The starting design is a nanobody directed at a tyrosine-specific protein phosphatase domain-containing protein from Pseudomonadota. All structures and outcomes here come from computational prediction, not measurement.

Target sequence: MSISKVYFASRELAESLIGKPSIAVISITDPGTPEANLHANFEHVLRLAFYDAMPADEYLPAPMPGLFDYRMARQIATFVQDLHNSPNVVSMVVHCEYGVSRSAAVALFVEAYSGAPLISREFTGEANQWVVDQLSQLRPELDIDIPPANAAPERRATPRPT

Starting nanobody: QVQLVESGGGLVQAGGSLRLSCAASGRTFGILFMGWFRQAPGKEREFVAVVYWSGGGTDYAHSVKGRFTISRDNAKNTVYLQMNSLKPEDTAVYYCAVLQSVSGRYFKVYWGQGTQVTVSS

Predicted structure:
């Protein structure tokens, strides 16, 4: 019942939101930089730090700090599953620095998992493929589909969630 | 291509200290982090410590927090691992690792040859 809408956003937009219990946030920042300054009244926040990066070499003999990996994919899946199975109705906001690549990839996963509409889905075409691939390996039954890249890149962030 | 040379390993008594060094050479622009991993016999290689090139932040495995300190010298493309209060369970081969952005968003991991650290009781 519980995840009703999915948004992806820039850090600037996410930091401007007034916190509500009905809004859950997945906050993505660059490793080694300050956490996003989110409003205190958000009750459901998952914080991750990973680069907007894709491997040139697919062999990683150990988990590498700062790269999206299976452990982070499990954290996302657990957070989303717990919220979606709760009795409370929430909107999910996923943000990264620019609201273009990392946040779009995770938002597409949340849409595929929950069945909730992803607002501005047509602007997710630059989603980070490595992040999508890792989430798809974790949940191979989900069909996570990146739409074609949009010709109007200046409209990268979603409207303000309500 | 990045080449990594570790040094500073050796034999030390429990409670002692060692300082590891790792110098990066070759095509060293676009480094995202430098760090240390270790592998004890019969175990998987595990994360020890990292310094992120952007922002200058650091991170540590829980088992080494408060005992190990990672630092960097950007002029030398070198990272250091100061290991204090060493325990027998710190015995391992220590590997330097570099994550480098190669082209746009693509990245590659480079590893050193490893340096042995042995902590005797």

Numbering runs sequentially along each chain. The nanobody's CDR3 lies along a target loop, with Arg105 and Phe107 hydrogen-bonding backbone to backbone with target Met54 and Ala56. Binder Phe33, Phe37, Phe47 and Val50 gather around target Pro65, while binder Leu32, Tyr52 and Leu99 meet target Tyr51. Each variant is compared with the reference, the best design so far, and replacements always refer to the nanobody.

## Positions 105 and 108

Is Arg105Val/Lys108Arg bad news for binding? Yes, the prediction is much worse.

In the reference, Arg105 forms a salt bridge with target Asp52 and a hydrogen bond with target Ser101, while Lys108 has no stable contact. Valine can supply neither side-chain bond, but the variant cannot be placed reliably, so the cause is uncertain.

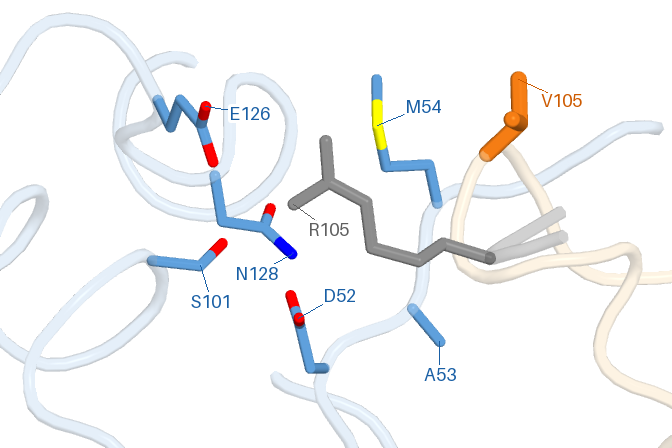
Arg105Val overlaid on the reference pose near target Asp52, Met54 and Ser101, with the old side chain gray, the new one orange and target residues blue. The close-ups each come from a single predicted structure, whose polar contacts are dashed; some don't hold up in repeat predictions, and the text doesn't count them.

## Positions 33 and 107

Is Phe33Trp/Phe107Trp an upgrade or a downgrade? A large predicted downgrade.

The nanobody docks differently. In CDR1, residue 33 leaves target Met64 and Pro65 for Leu60. Trp107 reaches target Asp52 and Asn128 but lacks the backbone bonds to Met54 and Ala56. The larger rings may not fit the original arrangement.

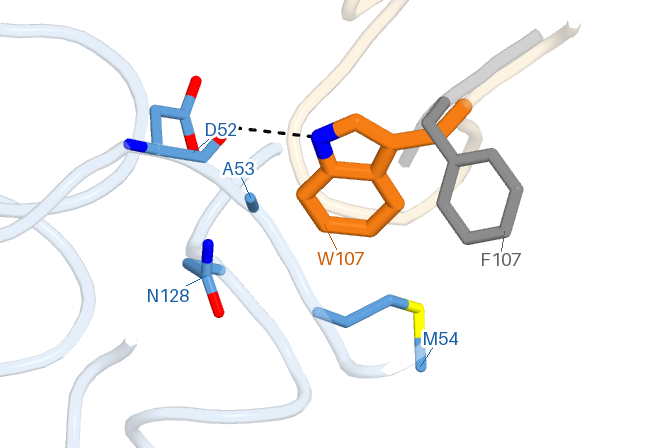
Phe107Trp near target Asp52, Ala53, Met54 and Asn128, with the old binder overlaid on the new pose.

## Positions 106 and 107

Would Tyr106Asp/Phe107Met bind less well than the reference? Yes, far less well in the model.

The pose changes. Tyr106 rests against target Met54, whereas aspartate only grazes it, and a charge is probably a poor partner for that nonpolar side chain. Met107 still touches target Ala53 and Met54 but makes neither of Phe107's backbone bonds.

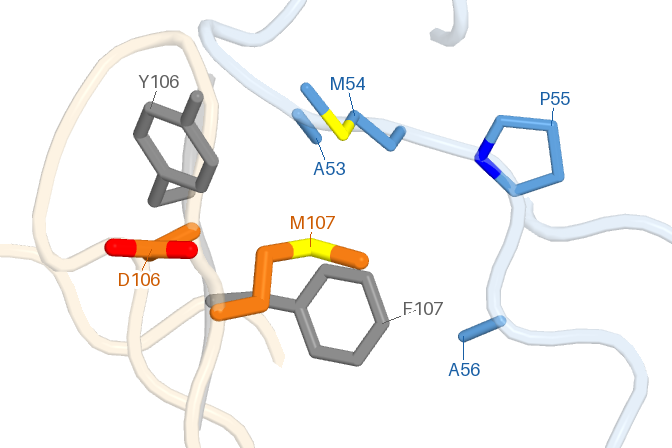
Tyr106Asp/Phe107Met near target Ala53, Met54, Pro55 and Ala56, with the old binder overlaid on the new pose.

## Positions 99 and 106

Would ordering Leu99Thr/Tyr106Leu give a better binder? Yes, a better one is predicted, and it becomes the reference.

Thr99 gives up leucine's contacts with target Tyr51 and Leu67, but Leu106 covers target Ala56 as well as Met54. Further along CDR3, Lys108 gains a salt bridge and Val109 a backbone hydrogen bond, both to target Asp57. The loop seems better seated, though neither replacement can take sole credit.

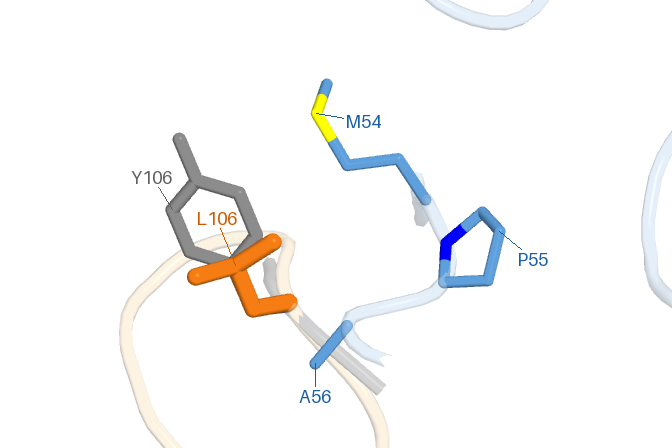
Tyr106Leu beside target Met54, Pro55 and Ala56.

## Positions 106 and 107 again

Is Leu106Asp/Phe107Ala bad news for binding? Yes, predicted binding falls sharply.

No dependable pose emerges. In the reference, these two side chains cover the nonpolar target stretch from Ala53 to Ala56. Charging one while shortening the other may leave too little to hold it.

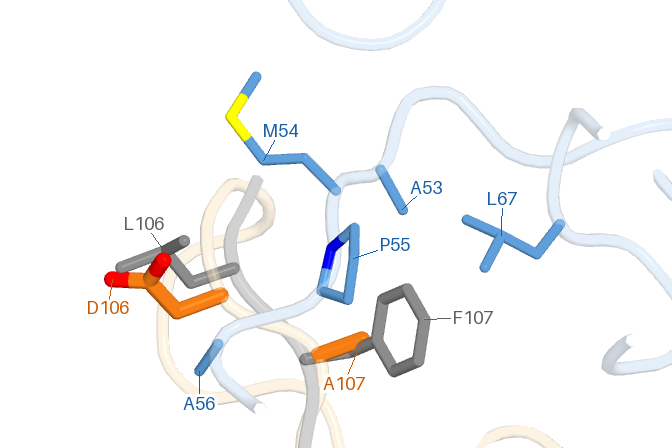
Leu106Asp/Phe107Ala overlaid on the reference pose near target Ala53, Met54, Pro55, Ala56 and Leu67.

## Positions 52 and 106

Is Tyr52Asn/Leu106Arg an upgrade or a downgrade? The model calls it a downgrade.

In CDR2, Tyr52 spans target Pro31, Gly32, Tyr51 and Pro65, while the small, polar asparagine holds none of them steadily. Arg106 keeps target Met54 but loses Ala56, and binder Leu32 lets go of target Tyr51. Reduced nonpolar packing is a plausible cause.

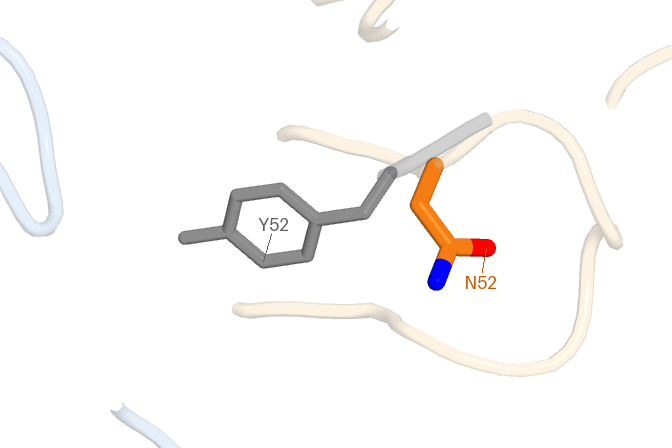
Tyr52Asn with the old binder overlaid on the new pose and no target residue close enough to draw.

## Positions 52 and 105

Would Tyr52Phe/Arg105Gly bind less well than the reference? No, it is expected to bind about as well, and the reference stays.

Phe52 retains target Pro31, Gly32 and Pro65, losing only Tyr51. Gly105 sheds arginine's salt bridges to target Asp52 and Glu126 and its bond to Ser101, yet keeps the backbone bond to Met54. The backbone therefore appears to matter more here than the charge.

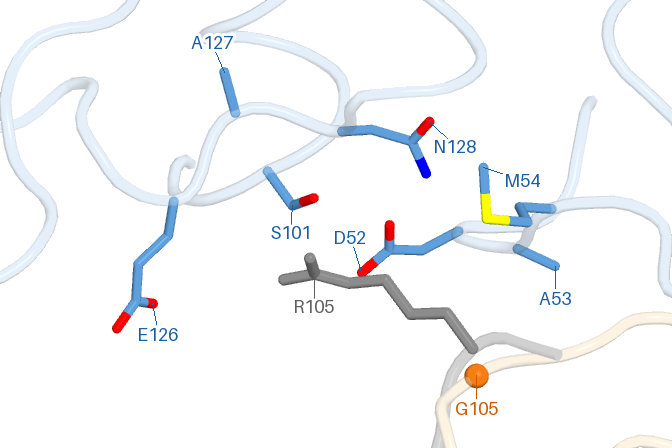
Arg105Gly near target Asp52, Met54, Ser101 and Glu126.

## Positions 52 and 108

Would ordering Tyr52Pro/Lys108Tyr give a better binder? No, a much worse one is predicted.

The model finds no convincing placement. Proline removes the aromatic ring that lies against target Pro31 and Pro65 and may distort CDR2, while tyrosine cannot form Lys108's salt bridge to target Asp57. Either could contribute.

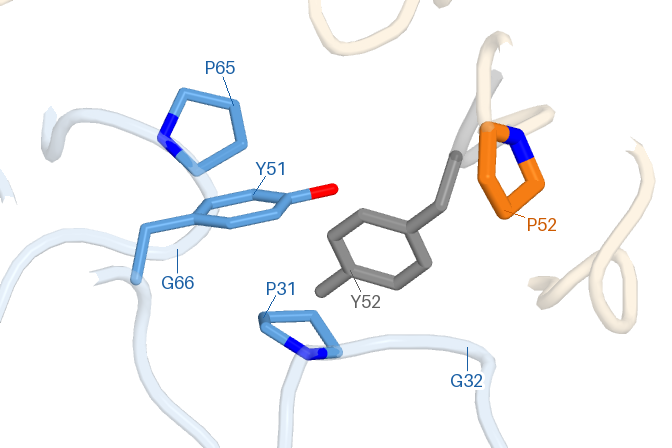
Tyr52Pro near target Pro31, Gly32, Tyr51 and Pro65.

## Positions 57 and 109

Is Gly57Tyr/Val109Ile bad news for binding? Yes, the computed loss is large.

Binder Tyr57 touches target Gly32 and Thr33 but loses glycine's backbone bond to Gly32. Ile109 keeps target Met64 but loses Leu60 and the backbone bond to Asp57, and Lys108's salt bridge also disappears. The added bulk seems to disturb both loops.

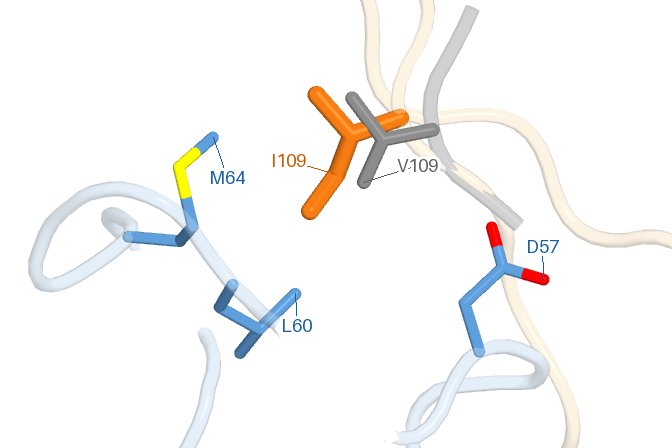
Val109Ile near target Asp57, Leu60 and Met64.

## Positions 32 and 55

Is Leu32Ile/Gly55Ser an upgrade or a downgrade? A predicted upgrade, which becomes the new reference.

Binder Gly55 only skims target Gly32 and Thr33, whereas serine hydrogen-bonds to the Gly32 backbone. Binder Ile32 still leans on target Tyr51, without leucine's backbone bond. Binder Phe107 also trades packing against target Met54 and Pro55 for Tyr51. The serine bond is a plausible benefit, although the replacements are not separated.

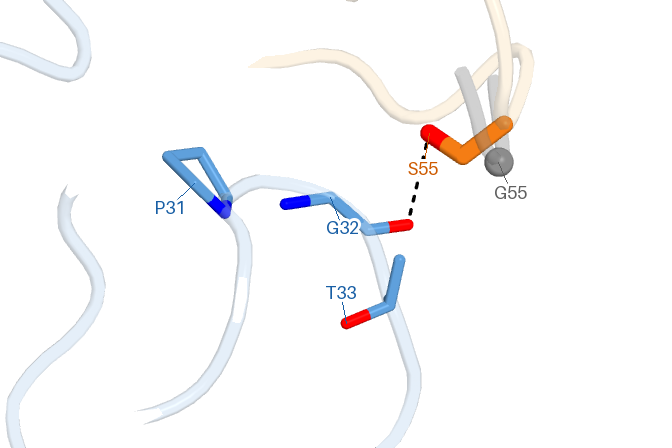
Gly55Ser beside target Pro31, Gly32 and Thr33.

## Positions 32 and 107

Would Ile32Leu/Phe107Ala bind less well than the reference? No, about as well by prediction, so the reference is kept.

Binder Leu32 regains its backbone bond to target Tyr51. Ala107 loses the ring's contacts with target Tyr51 and Ala53 but preserves both backbone bonds to Met54 and Ala56. The ring looks dispensable in this setting, which casts suspicion on the aspartate in Leu106Asp/Phe107Ala.

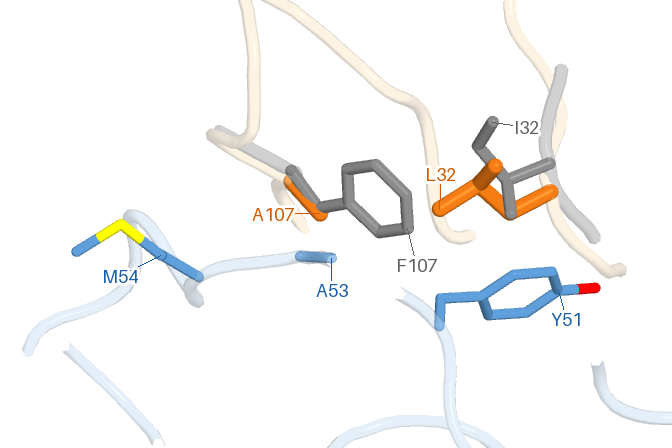
Ile32Leu/Phe107Ala near target Tyr51, Ala53 and Met54.

## Positions 32 and 106

Would ordering Ile32Leu/Leu106Asp give a better binder? No, the model expects a worse one.

Binder Leu32 bonds to target Tyr51 through its backbone but no longer packs against it. Asp106 scarcely reaches target Met54 and Ala56, which leucine covers, and Lys108 loses its salt bridge to target Asp57. Aspartate again appears ill-suited to this nonpolar patch.

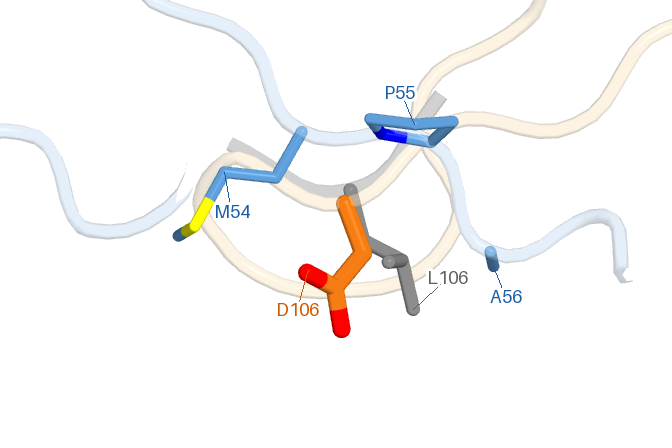
Leu106Asp beside target Met54, Pro55 and Ala56.

## Positions 54 and 106

Is Ser54Lys/Leu106Asp bad news for binding? Yes, predicted binding weakens.

Binder residue 54, in CDR2, has no lasting target contact as either serine or lysine. Asp106 once more makes only glancing contact with target Met54 and Ala56. Every variant carrying it has fared worse, making it the likelier cause.

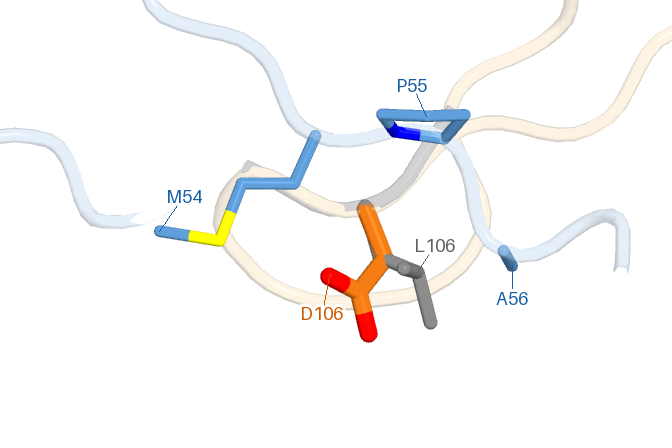
Leu106Asp, from the Ser54Lys/Leu106Asp variant, near target Met54, Pro55 and Ala56.

## Positions 32 and 108

Is Ile32Leu/Lys108Thr an upgrade or a downgrade? A downgrade, as computed.

Binder Leu32 both contacts and hydrogen-bonds to target Tyr51. Thr108 offers target Asp57 a neutral hydrogen bond in place of lysine's salt bridge, and loses contact with target Ala56. A long, positive side chain probably suits this spot better, though the return to leucine may contribute.

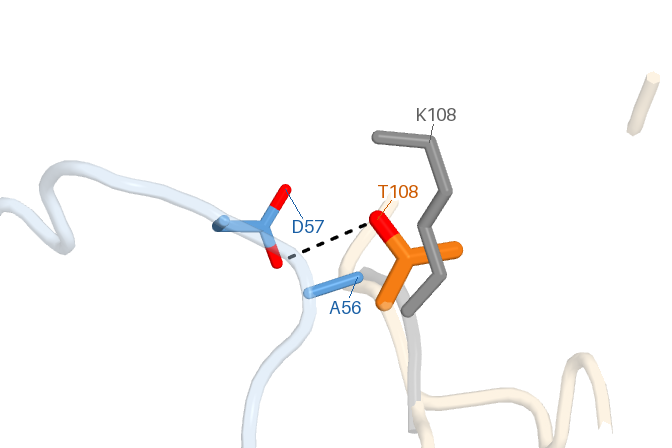
Lys108Thr beside target Ala56 and Asp57.

## Positions 52 and 109

Would Tyr52His/Val109Arg bind less well than the reference? Yes, much less well according to the prediction.

The variant has no trustworthy pose, so any explanation is tentative. Histidine offers the target's prolines a smaller, more polar ring than tyrosine. Arginine puts a long, charged chain where valine sits against nonpolar target Leu60 and Met64.

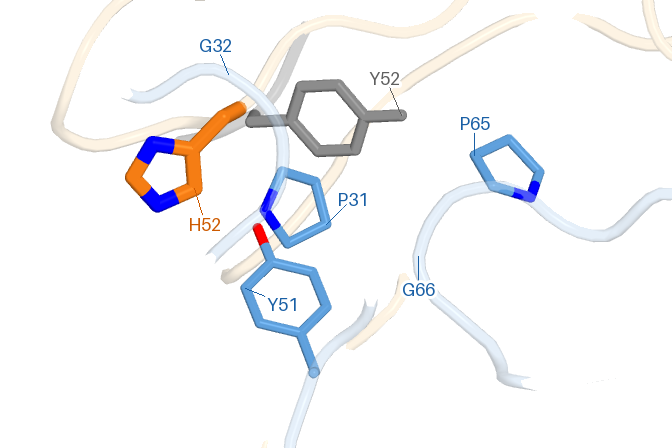
Tyr52His overlaid on the reference pose near target Pro31, Gly32, Tyr51 and Pro65.

## The best design and what the target wants

The best design carries Leu32Ile/Gly55Ser/Leu99Thr/Tyr106Leu. It is predicted to bind better than the start, with a confidently modelled interface.

Final nanobody: QVQLVESGGGLVQAGGSLRLSCAASGRTFGIIFMGWFRQAPGKEREFVAVVYWSSGGTDYAHSVKGRFTISRDNAKNTVYLQMNSLKPEDTAVYYCAVTQSVSGRLFKVYWGQGTQVTVSS

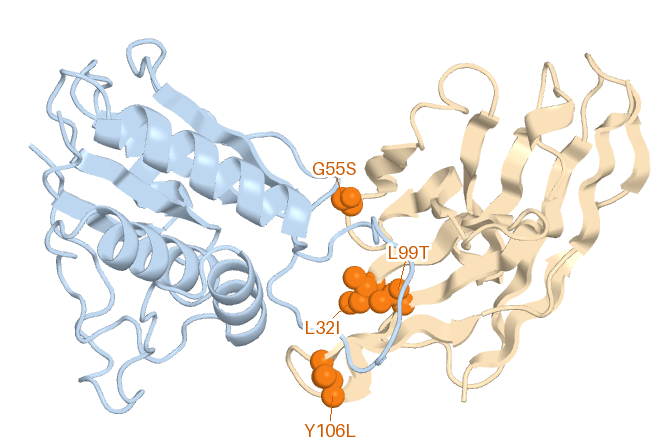
The whole final complex, with the target pale blue, the binder pale orange and side chains that differ from the start as orange spheres.

The predictions favor a CDR3 whose backbone bonds to target Met54, Ala56 and Asp57 through binder positions 105, 107 and 109. Side chains at 105 and 107 can shrink in some combinations that preserve those bonds. The preferred neighbours are leucine at 106 against target Met54 and Ala56, lysine at 108 facing target Asp57, and valine at 109 against target Leu60 and Met64.

Elsewhere, the models favor tyrosine or phenylalanine at binder 52 against the target's prolines, serine at 55 bonding to target Gly32, and an aliphatic residue at 32 against target Tyr51. The best design also keeps Phe33, Phe37, Phe47 and Val50 around target Pro65.

The clearest thing to avoid is aspartate at binder 106. The predictions also discourage asparagine, proline or histidine at 52, valine at 105, losing lysine at 108, and extra bulk at 33, 57, 107 or 109. Since replacements always come in pairs, each of these preferences is an inference.